# Designing an antibody against an HMA domain protein

The target is a protein from Flavobacteriaceae that contains a heavy-metal-associated (HMA) domain. The site is a face of beta strands and adjoining loops, and the binder is an antibody Fv. Every structure and binding effect described here is computed, not measured.

Target sequence: MKNMLMILLVSLFGFAVQAQEKKSKNAKYDVEVKGNCEMCKKRIEKAAYSVPGVKSAVWHSDDQILHLVFNEQKCSAMDVEKAVANAGHDTKDVKSPEESYNKLHECCQYDRK

Starting design: VH: QVQLQESGPGLVKPSETLSLTCTVSGFSVSSSYWHWVRQAPGKGLEWLGVIYSDGDTDYNTPFTSRLTISVDTSKNQFSLKLSSVTAADTAVYYCAREDRHSLAHWGQGTLVTVSS VL: EIVLTQSPDFQSVTPKEKVTITCRASQSVDRLLHWYQQKPDQSPKLLIKHASTLASGIPSRFSGSGSGTDFTLTINSLEAEDAATYYCQQARSDVSTFGQGTKLEIK

Backbone model:
Amino acid sequence: MKNMLMILLVSLFGFAVQAQEKKSKNAKYDVEVKGNCEMCKKRIEKAAYSVPGVKSAVWHSDDQILHLVFNEQKCSAMDVEKAVANAGHDTKDVKSPEESYNKLHECCQYDRK
Amino acid sequence: QVQLQESGPGLVKPSETLSLTCTVSGFSVSSSYWHWVRQAPGKGLEWLGVIYSDGDTDYNTPFTSRLTISVDTSKNQFSLKLSSVTAADTAVYYCAREDRHSLAHWGQGTLVTVSS
Amino acid sequence: EIVLTQSPDFQSVTPKEKVTITCRASQSVDRLLHWYQQKPDQSPKLLIKHASTLASGIPSRFSGSGSGTDFTLTINSLEAEDAATYYCQQARSDVSTFGQGTKLEIK
């Protein structure tokens, strides 16, 4: 009885560990990223692609949305937002450091409100 | 300017493999994500799967054992193979190009009938 | 699997009226919810992307709203050419799904 219960508990514990939430290899995420025009596009996308695990990053000035596909096993959406913000572009959840914003070319200095 | 055209046999016998090709023009097949969607007569749209730029795929759950999506970059095409078909697989099959997570461009569709 | 449930399944409508179609997801899809129009014997056509953004070439009488689980497609002043079946699609999950469709007919 005692040995059988110990074996069952070890087996159940192993199954519970394996039943943890599965992370997607192709997670999708859209986030607002501020920029003035298509000239900002290259900077924003380059910053996003600098994060290991990003598979696709597309931004356009017409919708100001960064459309992401990434491997959740390697990075998070927040990692991408931080990289984009550090390149000078405010995201919905992360504001660019003032220093990074001020280094943007004049035509890329969007309204931060 | 992106154009997609499905091609393949319109009649497939039960238990055989349904094989379709989507020919892409106006865009490189290696630079986008490509989907297959089907619609049985009188029914709604059913998503089948997607192939990503790196060759990874995601398939709708009922099809994971029967469906293969692949790319031929030399012909600028992507393909669908659905094995062990039955009459329930009779449908119009559409290929589609993904743009920013939505299906922005669709082929005209091709009817495939599964019948003896 | 994320199930999308549209309402209504069918609606007969008069031109110039406002039409509202809903799509409810069984779990959050954030804003990764798209709307398609399909006329008889035609391929689906993208109407609304990302819950609320009009696709290229789509008339401004179409609009979309919502986030999370509850989404709405609105046609503010129906035209006769809007008779079609409308589908929502979620792209949040690895396995994408469509709603069952809403057929609009003109009275």

Numbering runs sequentially along each chain, and binder residues are marked heavy or light. The target's site mixes charged residues (Lys25, Lys28, Lys55, Asp30, Asp63) with polar ones, such as Asn26, His60 and His67, and the nonpolar Val58, Ile65 and Val69.

## The heavy-chain loops and light CDR3

Problem. Heavy Asp56, in CDR2, forms salt bridges with target Lys25 and Lys55 and a hydrogen bond to Asn26. What does glutamate in place of Asp56 do?

Solution. Predicted binding is far weaker, and no reliable pose emerges. The charge is unchanged, so the extra methylene probably puts the carboxylate out of register with its partners.

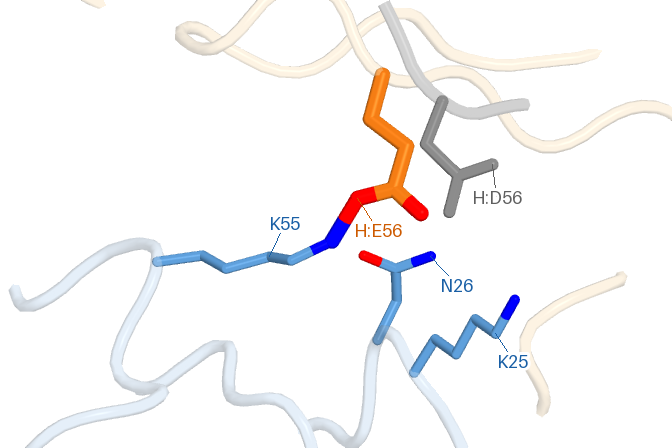
Glutamate in place of heavy Asp56 near target Lys25, Asn26 and Lys55, with the old side chain gray, the new one orange and the target blue. In every panel, a dashed line is a polar contact in that particular model; a bond that most other predictions lack is treated as absent in the text.

Problem. In CDR3, heavy Arg100 lies against target Val58, His60 and His67. Heavy His101 touches target Lys28 and hydrogen-bonds to Asp30 and the Leu68 backbone. What follows from glutamine in place of Arg100 and isoleucine in place of His101?

Solution. The variant scores far below the starting design and has no dependable placement. Isoleucine cannot make histidine's side-chain hydrogen bonds, but either mutation could be responsible.

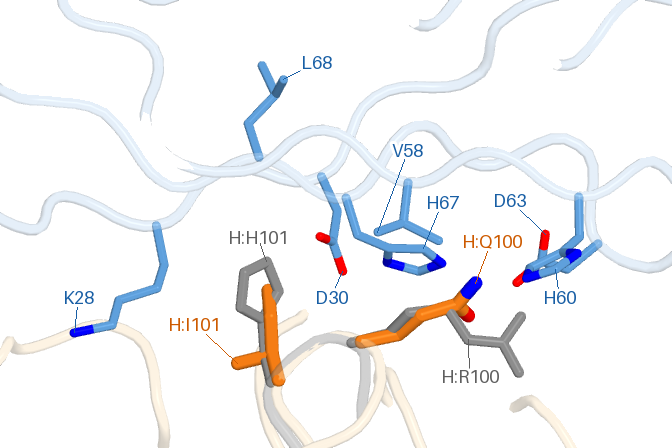
Heavy Gln100 and Ile101, laid onto the earlier pose, near target Lys28, Asp30, Val58, His60 and His67.

Problem. Heavy Asp54 forms a salt bridge with target Lys55, and light Asp94, in CDR3, hydrogen-bonds to target Ser24. How do histidine in place of Asp54 and threonine in place of Asp94 fare?

Solution. The pair is predicted to be deleterious. Light Thr94 keeps the hydrogen bond, while heavy His54 bonds to target Asn26 and touches Lys55 without a salt bridge. Heavy Asp56 also loses its bridge to target Lys25. Removing acids beside this lysine-rich patch likely costs more than the new contacts return.

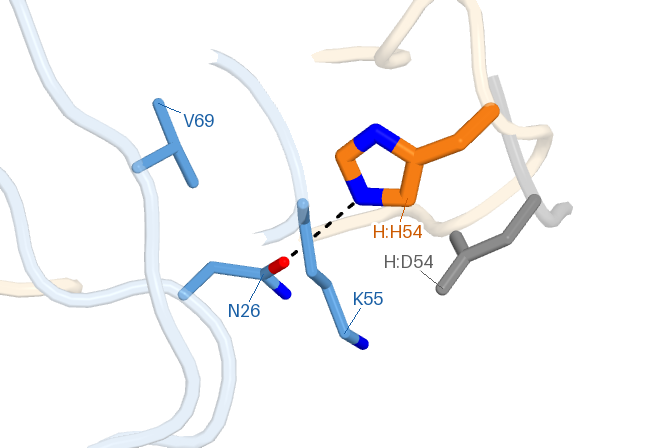
Histidine in place of heavy Asp54, with target Asn26, Lys55 and Val69.

Problem. Heavy Tyr33, in CDR1, rests on target Val69, and heavy Arg100 on target Val58, His60 and His67. What about phenylalanine in place of Tyr33 with glycine in place of Arg100?

Solution. This variant scores above the starting design and becomes the current lead. Heavy Phe33 contacts target Lys55 and Ser56 as well as Val69, while heavy Gly100 only grazes target Val58 and His67. Shedding a hydroxyl and a long side chain may let the loops settle closer, though neither mutation is tested alone.

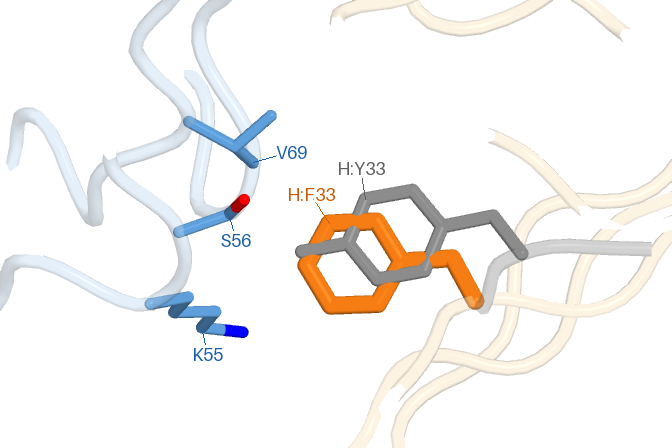
Phenylalanine in place of heavy Tyr33, with target Lys55, Ser56 and Val69.

## The strand face and its flanking lysines

Problem. Light His50, in CDR2, hydrogen-bonds to target Asp30 and lies against it, Ile65 and His67. Light Asp94 now pairs with target Lys28 besides bonding to Ser24. What do arginine in place of His50 and histidine in place of Asp94 do?

Solution. Predicted binding is weaker than the current lead's. Light Arg50 gains a salt bridge to target Asp30 but leaves Ile65 and His67, and light His94 makes no lasting contact. The new charge pair apparently cannot offset these losses.

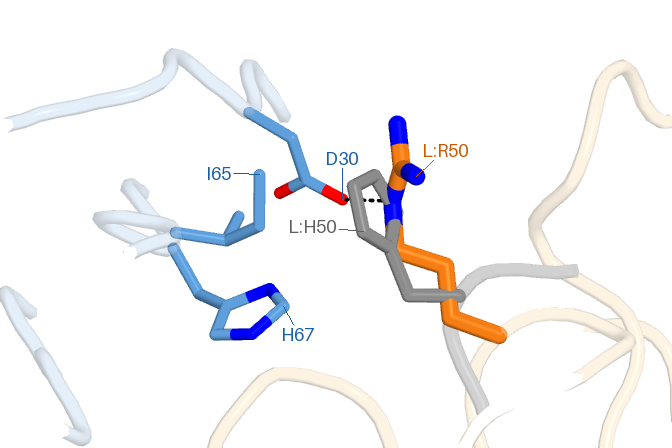
Arginine in place of light His50, with target Asp30, Ile65 and His67.

Problem. Heavy Phe33 sits against target Lys55, Ser56 and Val69. How does tryptophan in place of Phe33 compare?

Solution. It scores far below the current lead, without a trustworthy pose. Both tyrosine and phenylalanine are accommodated here, which suggests room for a single ring but not a fused pair.

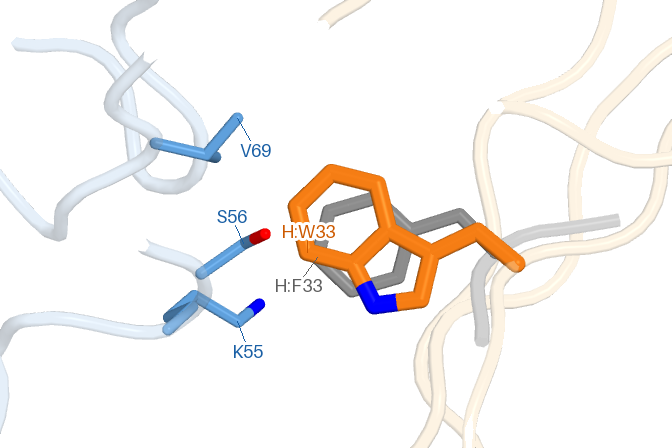
Tryptophan in place of heavy Phe33, with target Lys55, Ser56 and Val69.

Problem. Heavy His101 contacts target Lys28, His67 and Leu68, with hydrogen bonds to Asp30 and the Leu68 backbone. What is the effect of proline in place of His101?

Solution. Predicted binding is stronger, and Pro101 joins heavy Phe33 and Gly100 in the current lead. The proline touches only target His67, while light Thr53 gains a hydrogen bond to target Asp63. Contacts alone hardly explain the gain. Proline restricts the backbone and may hold the loop in a shape suited to the strands.

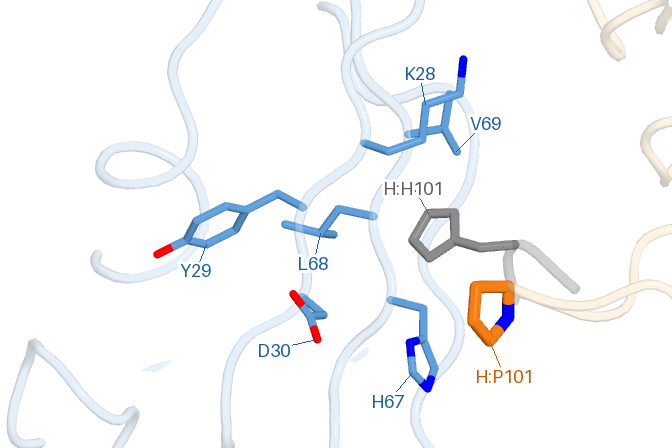
Proline in place of heavy His101, with target Lys28, Asp30, His67 and Leu68.

Problem. In the current lead, heavy Asp56 hydrogen-bonds to target Asn26 and pairs with Lys55. What does tryptophan in place of Asp56 do?

Solution. The mutation is predicted to be strongly deleterious, leaving the binding pose unresolved. A bulky neutral ring cannot form the salt bridge and probably crowds this polar spot.

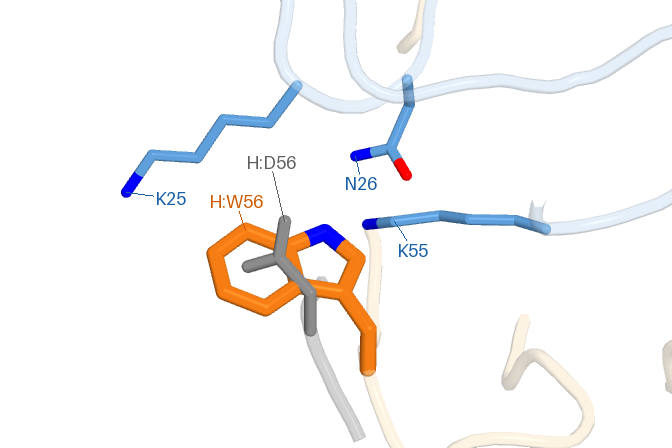
Tryptophan in place of heavy Asp56, with target Lys25, Asn26 and Lys55.

Problem. Light His50 still bonds to target Asp30 and touches Ile65 and His67. How does isoleucine in place of His50 fare?

Solution. The variant scores below the current lead. Isoleucine retains only target His67, and light Leu32 and Thr53 lose their packing against target Lys28 and Asp63, respectively. Histidine seems to suit this position because it offers both a flat surface and a hydrogen bond.

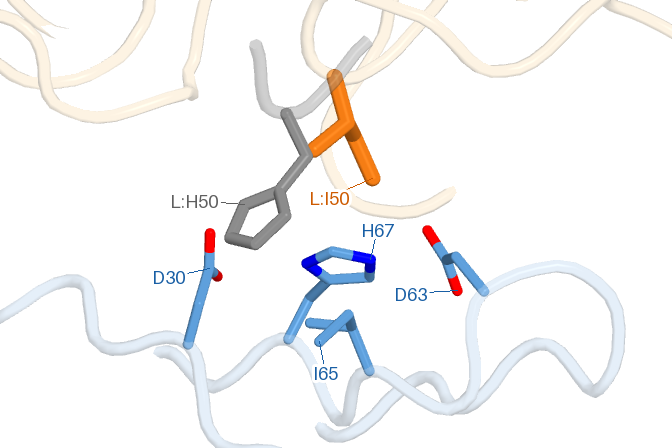
Isoleucine in place of light His50, with target Asp30, Asp63, Ile65 and His67.

Problem. Heavy Asp54 is salt-bridged to target Lys55, and heavy Pro101 rests on target His67. What follows from serine in place of Asp54 and alanine in place of Pro101?

Solution. Predicted binding is much weaker, and the complex cannot be modelled with confidence. The lost charge, a more flexible loop, or both could account for it.

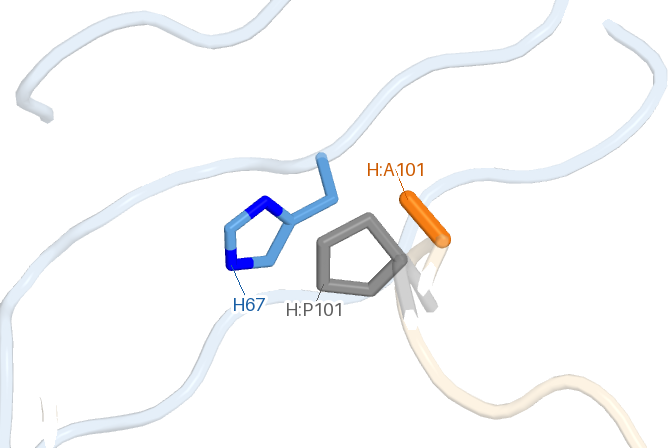
Alanine in place of heavy Pro101, laid onto the earlier pose, with target His67.

## The light chain and the target's loops

Problem. Light Asp94 hydrogen-bonds to target Ser24 and forms a salt bridge with Lys28. What happens with tryptophan in place of Asp94?

Solution. This variant scores far below the current lead. Tryptophan finds no stable partner, and target Lys28 also loses its hydrogen bond with heavy Tyr52 and its contact with light Leu32. The aspartate may hold that lysine where both chains can reach it.

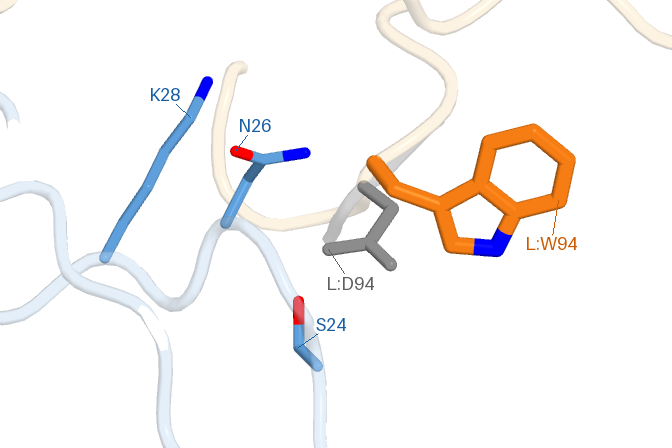
Tryptophan in place of light Asp94, with target Ser24, Asn26 and Lys28.

Problem. Light Arg31, in CDR1, only brushes target Asp30, while light Asp94 engages target Ser24 and Lys28. What about histidine in place of Arg31 with glutamine in place of Asp94?

Solution. Together they are predicted to be deleterious. Light His31 has no persistent contact. Light Gln94 keeps the bond to target Ser24, but Lys28 loses the salt bridge and again parts from heavy Tyr52 and light Leu32. This points to the missing charge at light 94, although the other mutation may contribute.

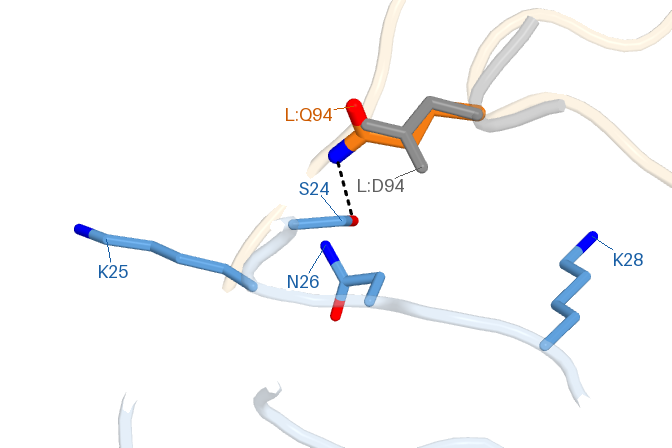
Glutamine in place of light Asp94, with target Ser24, Lys25, Asn26 and Lys28.

Problem. Light Lys49, in the framework, skims target His60 and Asp63, and heavy Asp56 engages target Asn26 and Lys55. What does histidine in place of Lys49 do alongside tryptophan in place of Asp56?

Solution. Predicted binding is far weaker, with no credible pose. Heavy Trp56 does the same alone, so light His49 offers no evident rescue, and its own effect remains unknown.

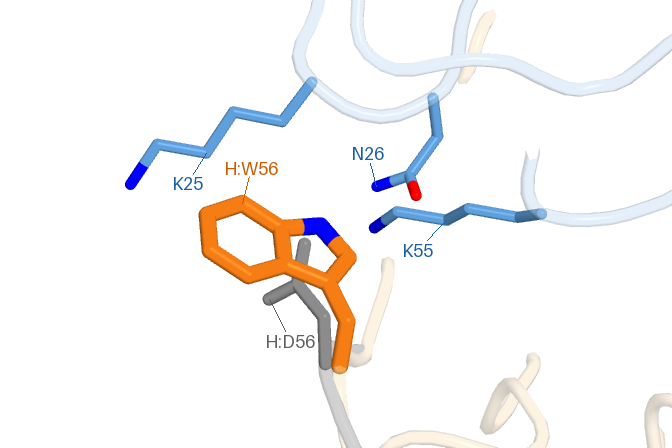
Tryptophan in place of heavy Asp56, laid onto the earlier pose, with target Lys25, Asn26 and Lys55.

## Heavy CDR3

Problem. Heavy Gly100 now hydrogen-bonds through its backbone to target His60, and heavy Pro101 touches target His67. How do glutamine in place of Gly100 and phenylalanine in place of Pro101 fare?

Solution. The variant scores far below the current lead. Yet heavy Gln100 reaches target Val58, His60 and His67, and heavy Phe101 spreads over target Lys28, His67, Leu68 and Val69. Elsewhere, heavy Tyr52 and light Thr53 lose their hydrogen bonds to target Lys28 and Asp63, respectively. The larger pair may reshape the loop and shift its neighbours, so more local contact need not help.

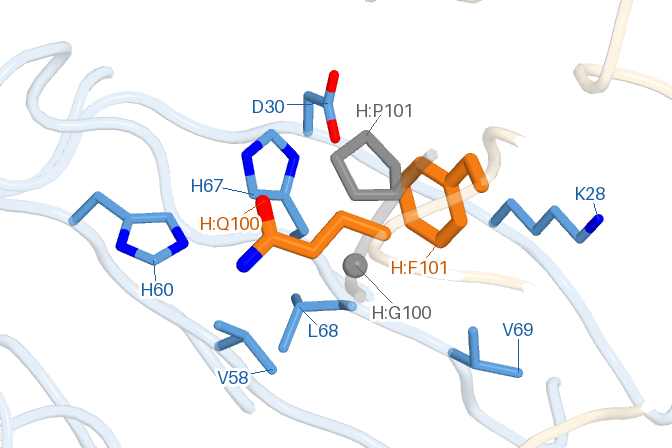
Heavy Gln100 and Phe101 in place of Gly100 and Pro101, with target Lys28, Val58, His60, His67, Leu68 and Val69.

Problem. Heavy Glu98 makes only glancing contact with target Val69. What does aspartate in place of Glu98 do?

Solution. The mutation is predicted to be roughly neutral and is not carried forward. Heavy Asp98 has no consistent target contact. Light His50 gains a hydrogen bond to target His67, while light Thr53 loses its packing against target Asp63. The acid's length probably matters little where it scarcely meets the target.

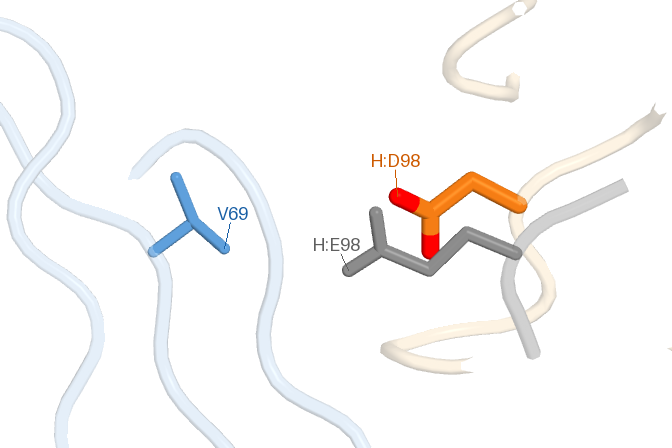
Aspartate in place of heavy Glu98, with target Val69.

## The whole interface

The best design overall carries heavy Phe33, Gly100 and Pro101 with the light chain unchanged. It scores above the starting design, and its interface is predicted with moderate confidence.

Final design: VH: QVQLQESGPGLVKPSETLSLTCTVSGFSVSSSFWHWVRQAPGKGLEWLGVIYSDGDTDYNTPFTSRLTISVDTSKNQFSLKLSSVTAADTAVYYCAREDGPSLAHWGQGTLVTVSS VL: EIVLTQSPDFQSVTPKEKVTITCRASQSVDRLLHWYQQKPDQSPKLLIKHASTLASGIPSRFSGSGSGTDFTLTINSLEAEDAATYYCQQARSDVSTFGQGTKLEIK

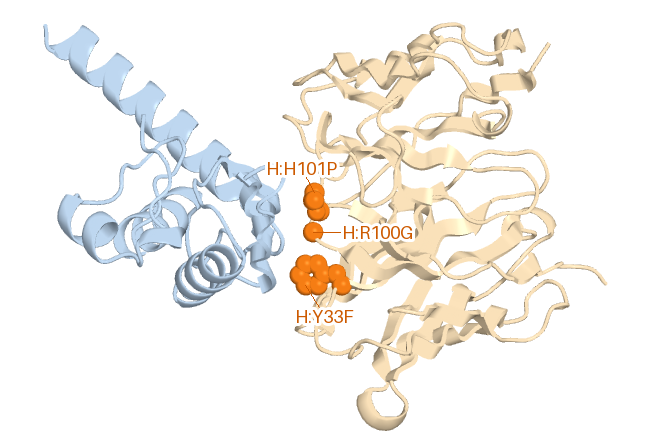
The final complex, with the target pale blue, the binder pale orange and side chains that differ from the start as orange spheres.

The predictions favor short acidic side chains facing the target's lysines: aspartates at heavy 54 and 56 for target Lys55, and at light 94 for target Lys28. Heavy Tyr52 and Asp58 also engage that second lysine in the model, though neither is varied.

Across the strands, they favor a single aromatic ring at heavy 33 over target Val69, histidine at light 50 against target Asp30, Ile65 and His67, and a compact glycine and proline at heavy 100 and 101 beside target His60 and His67. They argue against tryptophan at heavy 33, heavy 56 or light 94, a longer acid at heavy 56, and trading the compact CDR3 pair for bulky residues simply to add contact.